The target is a bacterial protein containing a helix-turn-helix domain of the cro/C1 type, and the sequence used here may be just one domain of it. Its site combines a loop near the N-terminus with a central stretch of helices and connecting loops.

Target sequence: MKKVKQKMIPNSLRKCRRARGLTQKEVAHILGLNTTGLISRWENGVCFPNPLTIIKLAILYRTMADGLFIDLRRSLKDEIHKAEKKLLRKKANYQND

Starting design, an antibody Fv: VH: EVQLVESGGGLVQPGGSLRLSCAASGFTVSDYVMHWVRQAPGKGLEWVGLILVAKDFIIYDPKFQDRATISADNSKNTAYLQMNSLRAEDTAVYYCARQYYDRFDYWGQGTLVTVSS VL: DIQMTQSPSSLSASVGDRVTITCRASRDSLTNLNWYQQKPGKAPKVLIYYTIRLAEGVPSRFSGSGSGTDYTLTISSLQPEDFATYYCLQPGSLSDTFGQGTKVEIK

Computed backbone of the complex, before any changes:
């Protein structure tokens, strides 16, 4: 399967915020930000919140952290599973020797 | 192969205008965040602005907001930086850079703009 | 918006030395910090993204750390090819902000 090329950071941040009925201004206020610029940049996939901020957003939006980035999770799943499978084959071959 | 080539630099008189080009190959400009960054001789890097055409998202550093315009032409796979009301302090090498996730993974070689009488 | 202060502005060190460069943000931006290397006459290149992750092809002697307002780039054993200027970069609300740079010179 061909790996999906990431053009911008895929995310569901806008969808999750809107489902909670929150404005960008309200989220910025809760996070201690003076403006909505970072919220807008995150939602457009122009930059990535740090891990602590991702957890805070997940709490605020009543979802799990990877639920905010479900398409990113899907794009990484095959990569990680293939690498894991390759490792397990190496371990099995080594033990048979 | 991803490449970025800036052009359009040169000598400009104070008060003049210039349009810089960033020709891209190996990817579609309209699908990526493209940045403009400049560096005055002997000085550090200074961010100018960005464009993401696919979402109609453009922002500028406030110091350039009133005299810079960033745009793109999809048919030429090229991003542009228009600078007006040029001053001596605008003398710099101007780079374009592609954003991949949250980092600038490819940069052009830069184009020199000299603002002098 | 966020101001980034790098320390030191320049340093001289010998091959094999451990080199530490710091960036301090004026406030927590709630996002990640990246490091760029620039050699004379060249465009910058990314060394570290997401604060700690090495970019492809970057030697393991480079490492990044930090959180909140304080971030560090470390070169565990300085090599002749590491002679360059290093910049941190962090997104803010209105702009991306570079630190002023740290020039690393080899003695």
């Amino acid at each position: 399967m061909k790996k999906v090329k990431q053009k911008m950071i895929p995310n569901s941040l806008r969808k999750c915020r809107r489902a909670r009925g929150l404005t960008q201004k309200e989220v910025a206020h809760i996070l201690g930000l003076n403006t909505t610029g970072l919220i807008s940049r995150w939602e457009n996939g122009v930059c990535f919140p740090n891990p602590l901020t991702i957890i805070k957003l997940a709490i605020l939006y009543r979802t799990m952290a990877d639920g905010l980035f479900i398409d990113l999770r899907r794009s990484l799943k095959d990569e990680i599973h293939k690498a894991e499978k390759k490792l397990l084959r190496k371990k099995a071959n080594y033990q048979n020797d | 192969e991803v490449q970025l080539v800036e052009s359009g630099g040169g000598l400009v008189q104070p008060g003049g205008s210039l349009r810089l080009s960033c020709a891209a190959s190996g990817f579609t400009v309209s699908d990526y965040v493209m940045h403009w960054v400049r560096q005055a001789p002997g000085k550090g890097l200074e961010w100018v602005g960005l464009i993401l055409v696919a979402k109609d998202f453009i922002i500028y550093d406030p110091k350039f907001q009133d005299r810079a315009t960033i745009s793109a032409d999809n048919s030429k796979n090229t991003a542009y930086l228009q600078m007006n009301s040029l001053r001596a302090e605008d003398t710099a090498v101007y780079y374009c850079a592609r954003q991949y996730y949250d980092r600038f993974d490819y940069w052009g070689q830069g184009t020199l703009v000299t603002v002098s009488s | 918006d966020i101001q980034m202060t790098q320390s030191p502005s320049s340093l001289s060190a010998s091959v094999g030395d451990r080199v530490t460069i710091t960036c301090r943000a004026s406030r927590d931006s709630l996002t990640n910090l990246n490091w760029y290397q620039q050699k004379p006459g060249k465009a910058p290149k990314v060394l570290i993204y997401y604060t700690i992750r090495l970019a492809e092809g970057v030697p393991s002697r480079f490492s990044g750390s930090g959180s909140g307002t304080d971030y560090t780039l470390t070169i565990s054993s300085l090599q002749p090819e590491d002679f360059a200027t290093y910049y941190c970069l962090q997104p803010g609300s209105l702009s991306d902000t570079f630190g002023q740079g740290t020039k690393v010179e080899i003695k």

Every structure and every effect on binding described here is computed, not measured. Numbering is sequential along each chain and follows no antibody scheme. Binder residues are marked VH or VL, and unmarked residues belong to the target.

At the start, VH lies against Lys7, Met8 and Ile9 and reaches across to Arg41, Asn44 and Val46. VL covers a hydrophobic patch around Trp42, meets Cys47, Phe48 and Asn50, and offers Arg41 backbone hydrogen bonds and a salt bridge. This Fv is the first working design, and each new design is made from and compared with the working design of the moment.

The first design carries VH Gln99→Asp/VH Tyr101→Leu/VL Gly92→Val. The glutamine hydrogen-bonds to the backbone of Val46, the tyrosine rests on Ile9 and Leu72, and the glycine backbone bonds to Arg41. Predicted binding is much weaker, and the complex cannot be placed reliably. A branched side chain at VL 92 may distort the loop that holds Arg41, but any of the three mutations could be responsible.

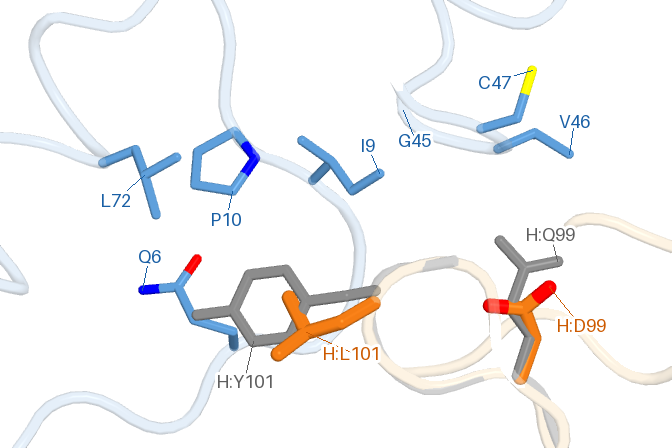
VH Tyr101→Leu and VH Gln99→Asp are laid onto the earlier pose near Ile9, Val46 and Leu72, with old side chains gray, new ones orange and target residues blue. Only one of the repeated predictions is pictured each time, with dashes for its possible hydrogen bonds; a bond that most other predictions lack is treated as absent in the text.

VH Lys55→Arg/VH Tyr101→Ala/VL Thr31→Pro alters a lysine lying against Met8 and Asn44, the same tyrosine, and a threonine whose backbone bonds to Asn50. This is a far poorer predicted binder, with no dependable pose. Alanine gives up the aromatic surface, while proline lacks a backbone NH and restricts the loop, so either could plausibly do harm.

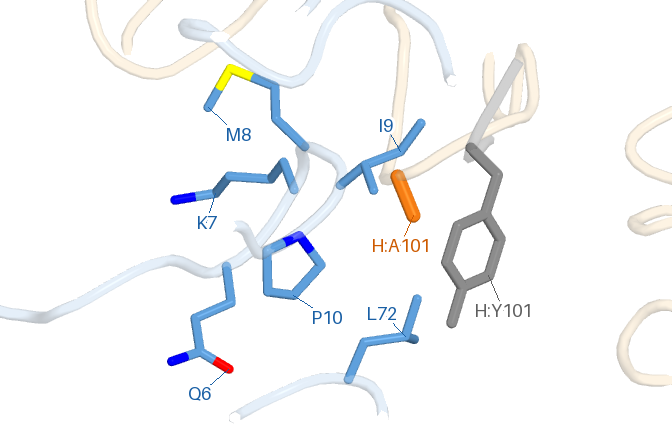
VH Tyr101→Ala is shown with Lys7, Met8, Ile9 and Leu72.

In VH Leu52→Tyr/VH Phe57→Ala/VL Ser93→Gln, the original leucine contacts Met8, the phenylalanine spans Arg41, Asn44 and Val46, and the serine hydrogen-bonds to Thr35. Predicted binding is weaker. The model settles on no trustworthy arrangement, so loss of the phenyl ring or crowding at Met8 remains conjecture.

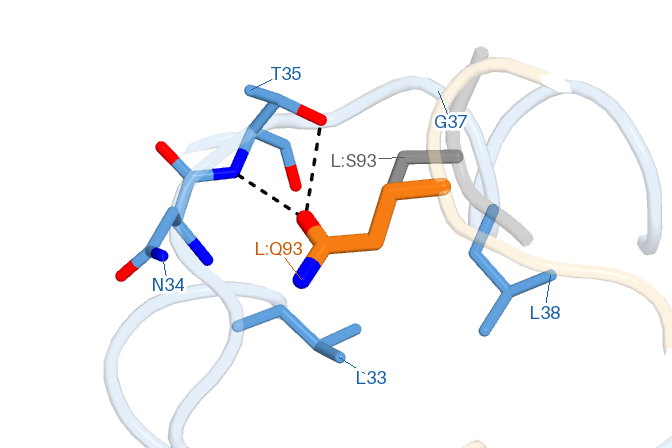
VL Ser93→Gln is shown with Leu33, Thr35, Gly37 and Leu38.

The single mutation VL Tyr50→Lys replaces a CDR-L2 ring that sits against Phe48. Predicted binding is stronger, and this becomes the working design. The lysine also lies against Phe48, while VH Tyr101 leaves Leu72 and now runs along Lys7, Met8 and Ile9. Lysine's flexible methylene chain may fit the phenyl ring more easily, and its charge could interact with the ring face, although the contacts do not establish this.

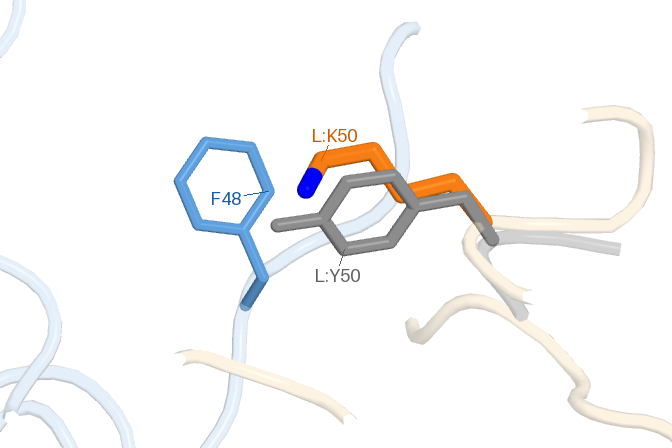
VL Tyr50→Lys is shown beside Phe48.

Next comes VH Leu50→Pro/VH Lys55→Ala, at a leucine that only grazes Arg41 and Val46 and the lysine that meets Met8 and Asn44. The design is a much poorer predicted binder and yields no reliable pose. Proline may disrupt the strand leading into CDR-H2, and alanine is probably too short to keep the lysine's contacts.

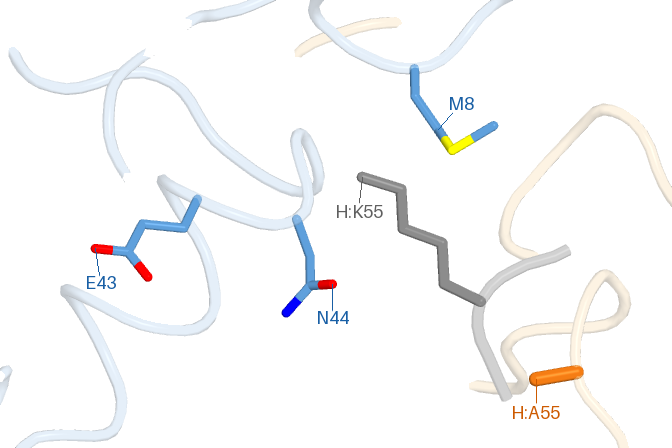
VH Lys55→Ala is laid onto the earlier pose near Met8, Glu43 and Asn44.

VH Tyr101→Gly/VL Ser93→Gly removes two side chains. The tyrosine covers Lys7, Met8 and Ile9 and pairs backbones with Lys7, and the serine bonds to Thr35. Here predicted binding is weaker. Both glycines make only glancing contact, and VL Lys50 loses Phe48, although VH Lys55 gains a hydrogen bond to the Asn44 backbone. Lost packing and looser loops are the likely costs.

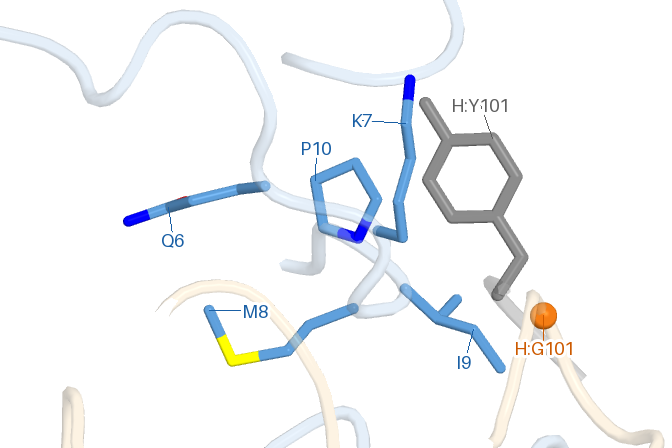
VH Tyr101→Gly is shown against the target segment from Gln6 to Pro10.

With VH Tyr32→Asn/VH Tyr101→Met/VL Thr31→Gln, the changes fall on both tyrosines beside Lys7 and on a threonine that touches Leu38 and Trp42 and bonds through its backbone to Asn50. The result is a poorer predicted binder. VH Asn32 keeps Lys7, but VH Met101 shifts to Ile9, Pro10 and Leu72. VL Gln31 retains its packing and trades the Asn50 bond for bonds to Trp42 and the Phe48 backbone. These additions apparently fail to repay the lost backbone hydrogen bonds or aromatic surface.

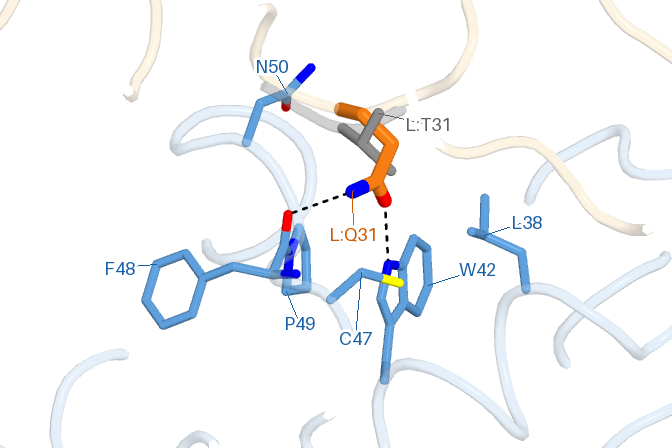
VL Thr31→Gln is shown with Leu38, Trp42, Phe48 and Asn50.

VH Tyr32→Asn/VH Phe57→Tyr/VL Pro91→Phe changes the ring against Lys7, the ring over Arg41, Asn44 and Val46, and a proline touching Cys47. Predicted binding is far weaker, and the pose is uncertain. Exchanging a compact, rigid proline for phenylalanine could crowd Cys47 or reshape CDR-L3, but its effect cannot be separated from the others.

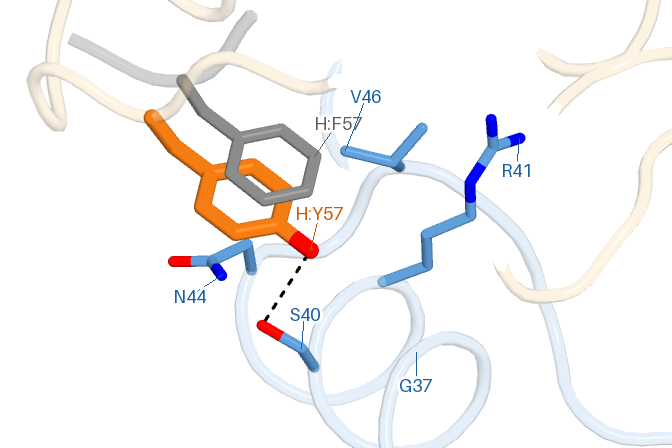
VH Phe57→Tyr is shown with Ser40, Arg41, Asn44 and Val46.

In VH Ile59→Arg/VH Gln99→Asn, the outgoing isoleucine leans on Arg41 and the glutamine bonds to the Val46 backbone. This is a better predicted binder, and both mutations enter the working design. VH Arg59 hydrogen-bonds to Ser40, the shorter VH Asn99 only brushes Val46, and VH Tyr101 picks up Phe48. The gain may come from the new polar contact or from CDR-H3 settling differently around a smaller residue.

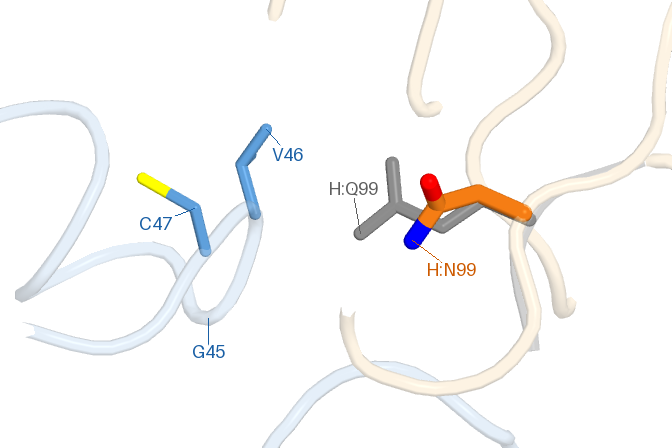
VH Gln99→Asn is shown with Gly45, Val46 and Cys47.

VH Lys55→Arg now appears alone, at the position touching Met8 and Asn44. Predicted binding is essentially unchanged, and the working design keeps lysine. Arginine holds Met8 but lets go of Asn44, suggesting that either long, basic side chain serves. It is therefore unlikely to explain the earlier loss in combination with VH Tyr101→Ala/VL Thr31→Pro.

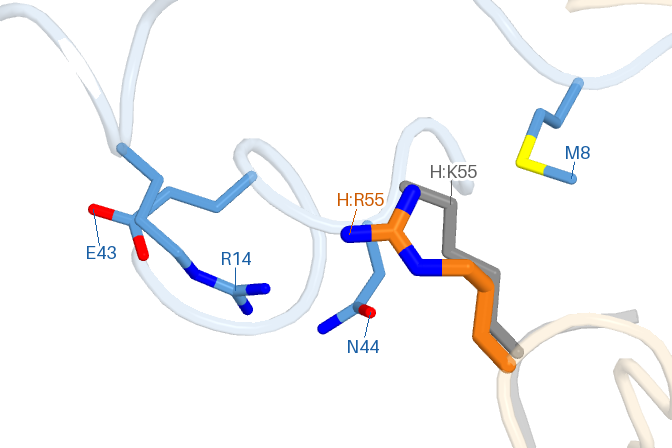
VH Lys55→Arg is shown with Met8, Arg14, Glu43 and Asn44.

VH Asp31→Ser/VH Tyr100→Gln affects an aspartate that touches Gln6 and pairs backbones with Lys7, and a tyrosine resting on Lys7. The design is a comparable predicted binder and is not carried forward. The serine barely reaches the N-terminal loop, and the glutamine makes no lasting contact. VH Tyr101 gains Met8 while VH Lys55 loses Asn44. The original contacts at this edge seem dispensable or readily compensated.

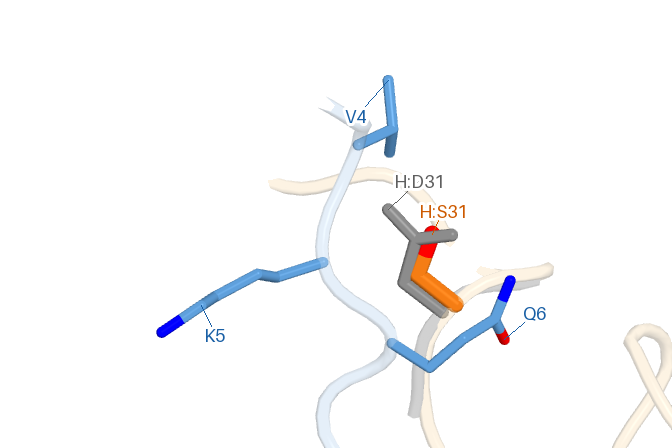
VH Asp31→Ser is shown with Val4, Lys5 and Gln6.

Three CDR-H2 positions change in VH Leu52→Phe/VH Ala54→Leu/VH Phe57→Ile. The leucine contacts Met8, the alanine skims Gln6 and Met8, and the phenylalanine covers Ser40, Arg41, Asn44 and Val46. Predicted binding is much weaker. VH Phe52 still meets Met8, VH Leu54 finds no steady partner, and VH Ile57 keeps only Asn44. Loss of the broad ring over this helix is a likely cause, though it is not tested alone.

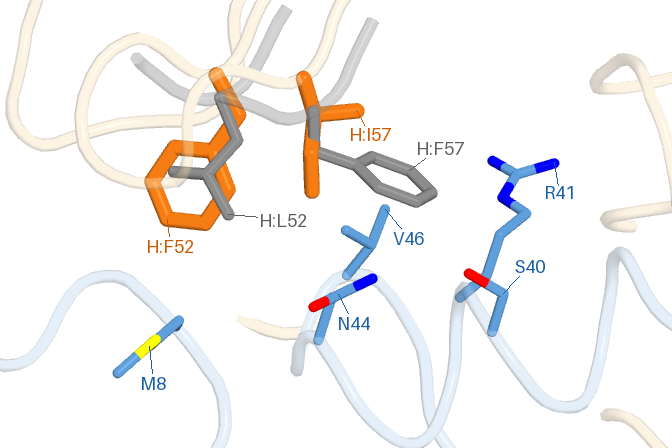
VH Phe57→Ile and VH Leu52→Phe are shown with Met8, Ser40, Arg41, Asn44 and Val46.

VH Arg59→Ser/VL Ser29→Trp replaces the arginine bonded to Ser40 and a serine at the fringe of Leu38. Predicted binding stays about level, and the working design stands. VH Ser59 loses steady contact, and the tryptophan still only grazes Leu38. VH gives up some packing on Ser40, Asn44 and Phe48, while VL Arg27 bonds to the Gly32 backbone and the VL Ser95 backbone bonds to Arg41. These shifts may cancel, and the hydrogen bond to Ser40 does not appear essential.

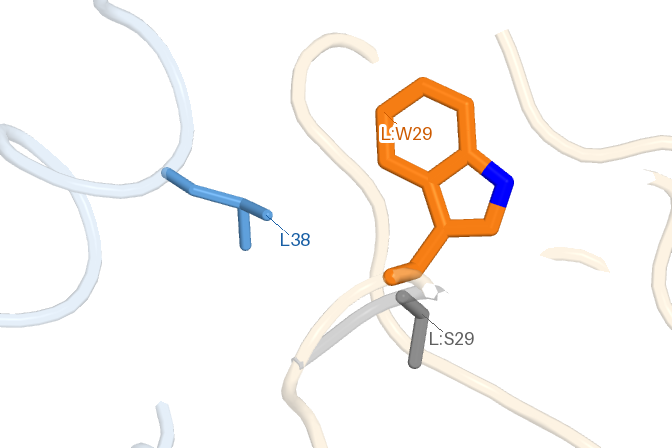
VL Ser29→Trp is shown beside Leu38.

In VH Tyr100→Ile/VL Thr51→Asn/VL Ser93→Arg, the tyrosine rests on Lys7, the threonine has no stable target contact, and the serine bonds to Thr35 and touches Gly37. The design is a better predicted binder and becomes the working design. VL Arg93 lies against Leu33 and bonds through its backbone to Arg41, while VL Leu94 gains Thr35 and VL Leu30 loses a hydrogen bond to Asn50. VH Ile100 hardly touches Lys7, and VL Asn51 stays clear of the target. A better seated CDR-L3 is a plausible explanation, but the mutations are not tested separately.

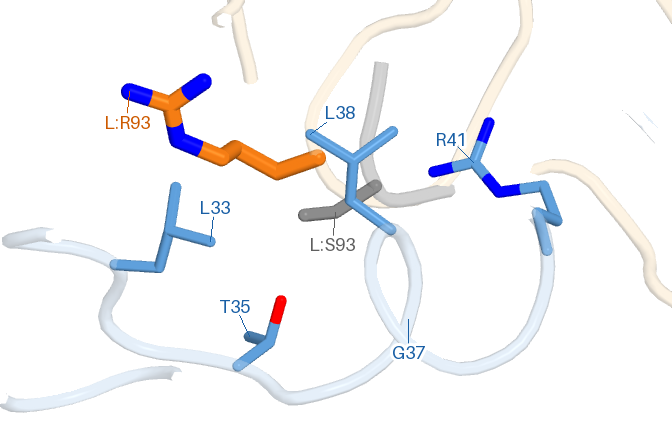
VL Ser93→Arg is shown with Leu33, Thr35, Gly37, Leu38 and Arg41.

VH Tyr101→Arg exchanges the ring that covers Lys7, Met8 and Ile9. There is little difference in predicted binding, and tyrosine is retained. The arginine keeps Ile9 and hydrogen-bonds to the backbones of Gln6 and Lys7. VH Asn99 gains a bond to the Val46 backbone, but VH Arg103 comes close to the like-charged Lys5. Polar contacts may make up for the lost packing, so an aromatic ring is apparently not obligatory here.

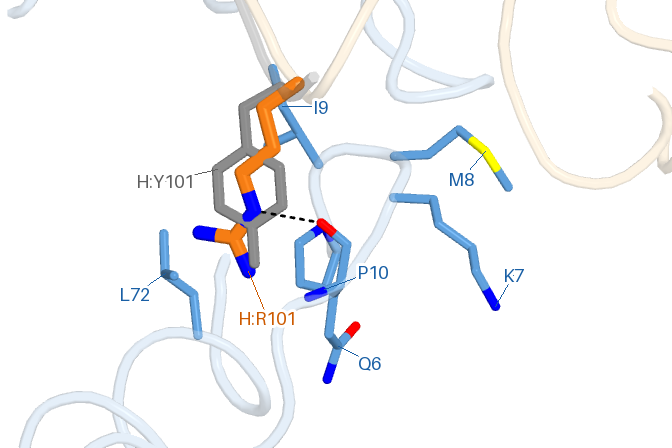
VH Tyr101→Arg is shown with Gln6, Lys7, Met8, Ile9, Pro10 and Leu72.

The best design overall carries VH Ile59→Arg/VH Gln99→Asn/VH Tyr100→Ile/VL Tyr50→Lys/VL Thr51→Asn/VL Ser93→Arg. It is a far better predicted binder than the starting Fv, and its interface is modelled with confidence.

Final design: VH: EVQLVESGGGLVQPGGSLRLSCAASGFTVSDYVMHWVRQAPGKGLEWVGLILVAKDFIRYDPKFQDRATISADNSKNTAYLQMNSLRAEDTAVYYCARNIYDRFDYWGQGTLVTVSS VL: DIQMTQSPSSLSASVGDRVTITCRASRDSLTNLNWYQQKPGKAPKVLIYKNIRLAEGVPSRFSGSGSGTDYTLTISSLQPEDFATYYCLQPGRLSDTFGQGTKVEIK

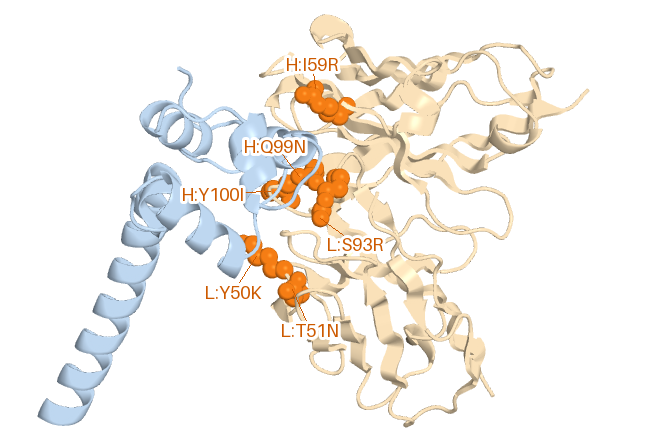
The whole final complex is shown with the target pale blue, the binder pale orange and side chains that differ from the start as orange spheres.

For this target, the predictions favor keeping Arg41 enclosed by the backbone of VL Gly92, VL Arg93 and VL Ser95, the acidic side chain of VL Asp96 and the ring of VH Phe57. VL Leu30 supplies hydrophobic packing on Leu31, Leu33 and Trp42, and it joins VL Thr31 in backbone bonding to Asn50. Along Lys7 to Ile9, the favored arrangement has VH Tyr32, VH Leu52, a long basic residue at VH 55, and tyrosine or arginine at VH 101. Lysine at VL 50, against Phe48, is the only improvement shown in isolation, while VH Arg59/VH Asn99 and VL Arg93 are supported as parts of combinations. VH 31 and VH 100 appear tolerant.

The predictions argue against replacing VH Phe57, putting small or aliphatic residues at VH 101, introducing proline at VH 50 or VL 31, and adding bulk at VL 91 or VL 92. Each of these cautions rests on designs with several mutations.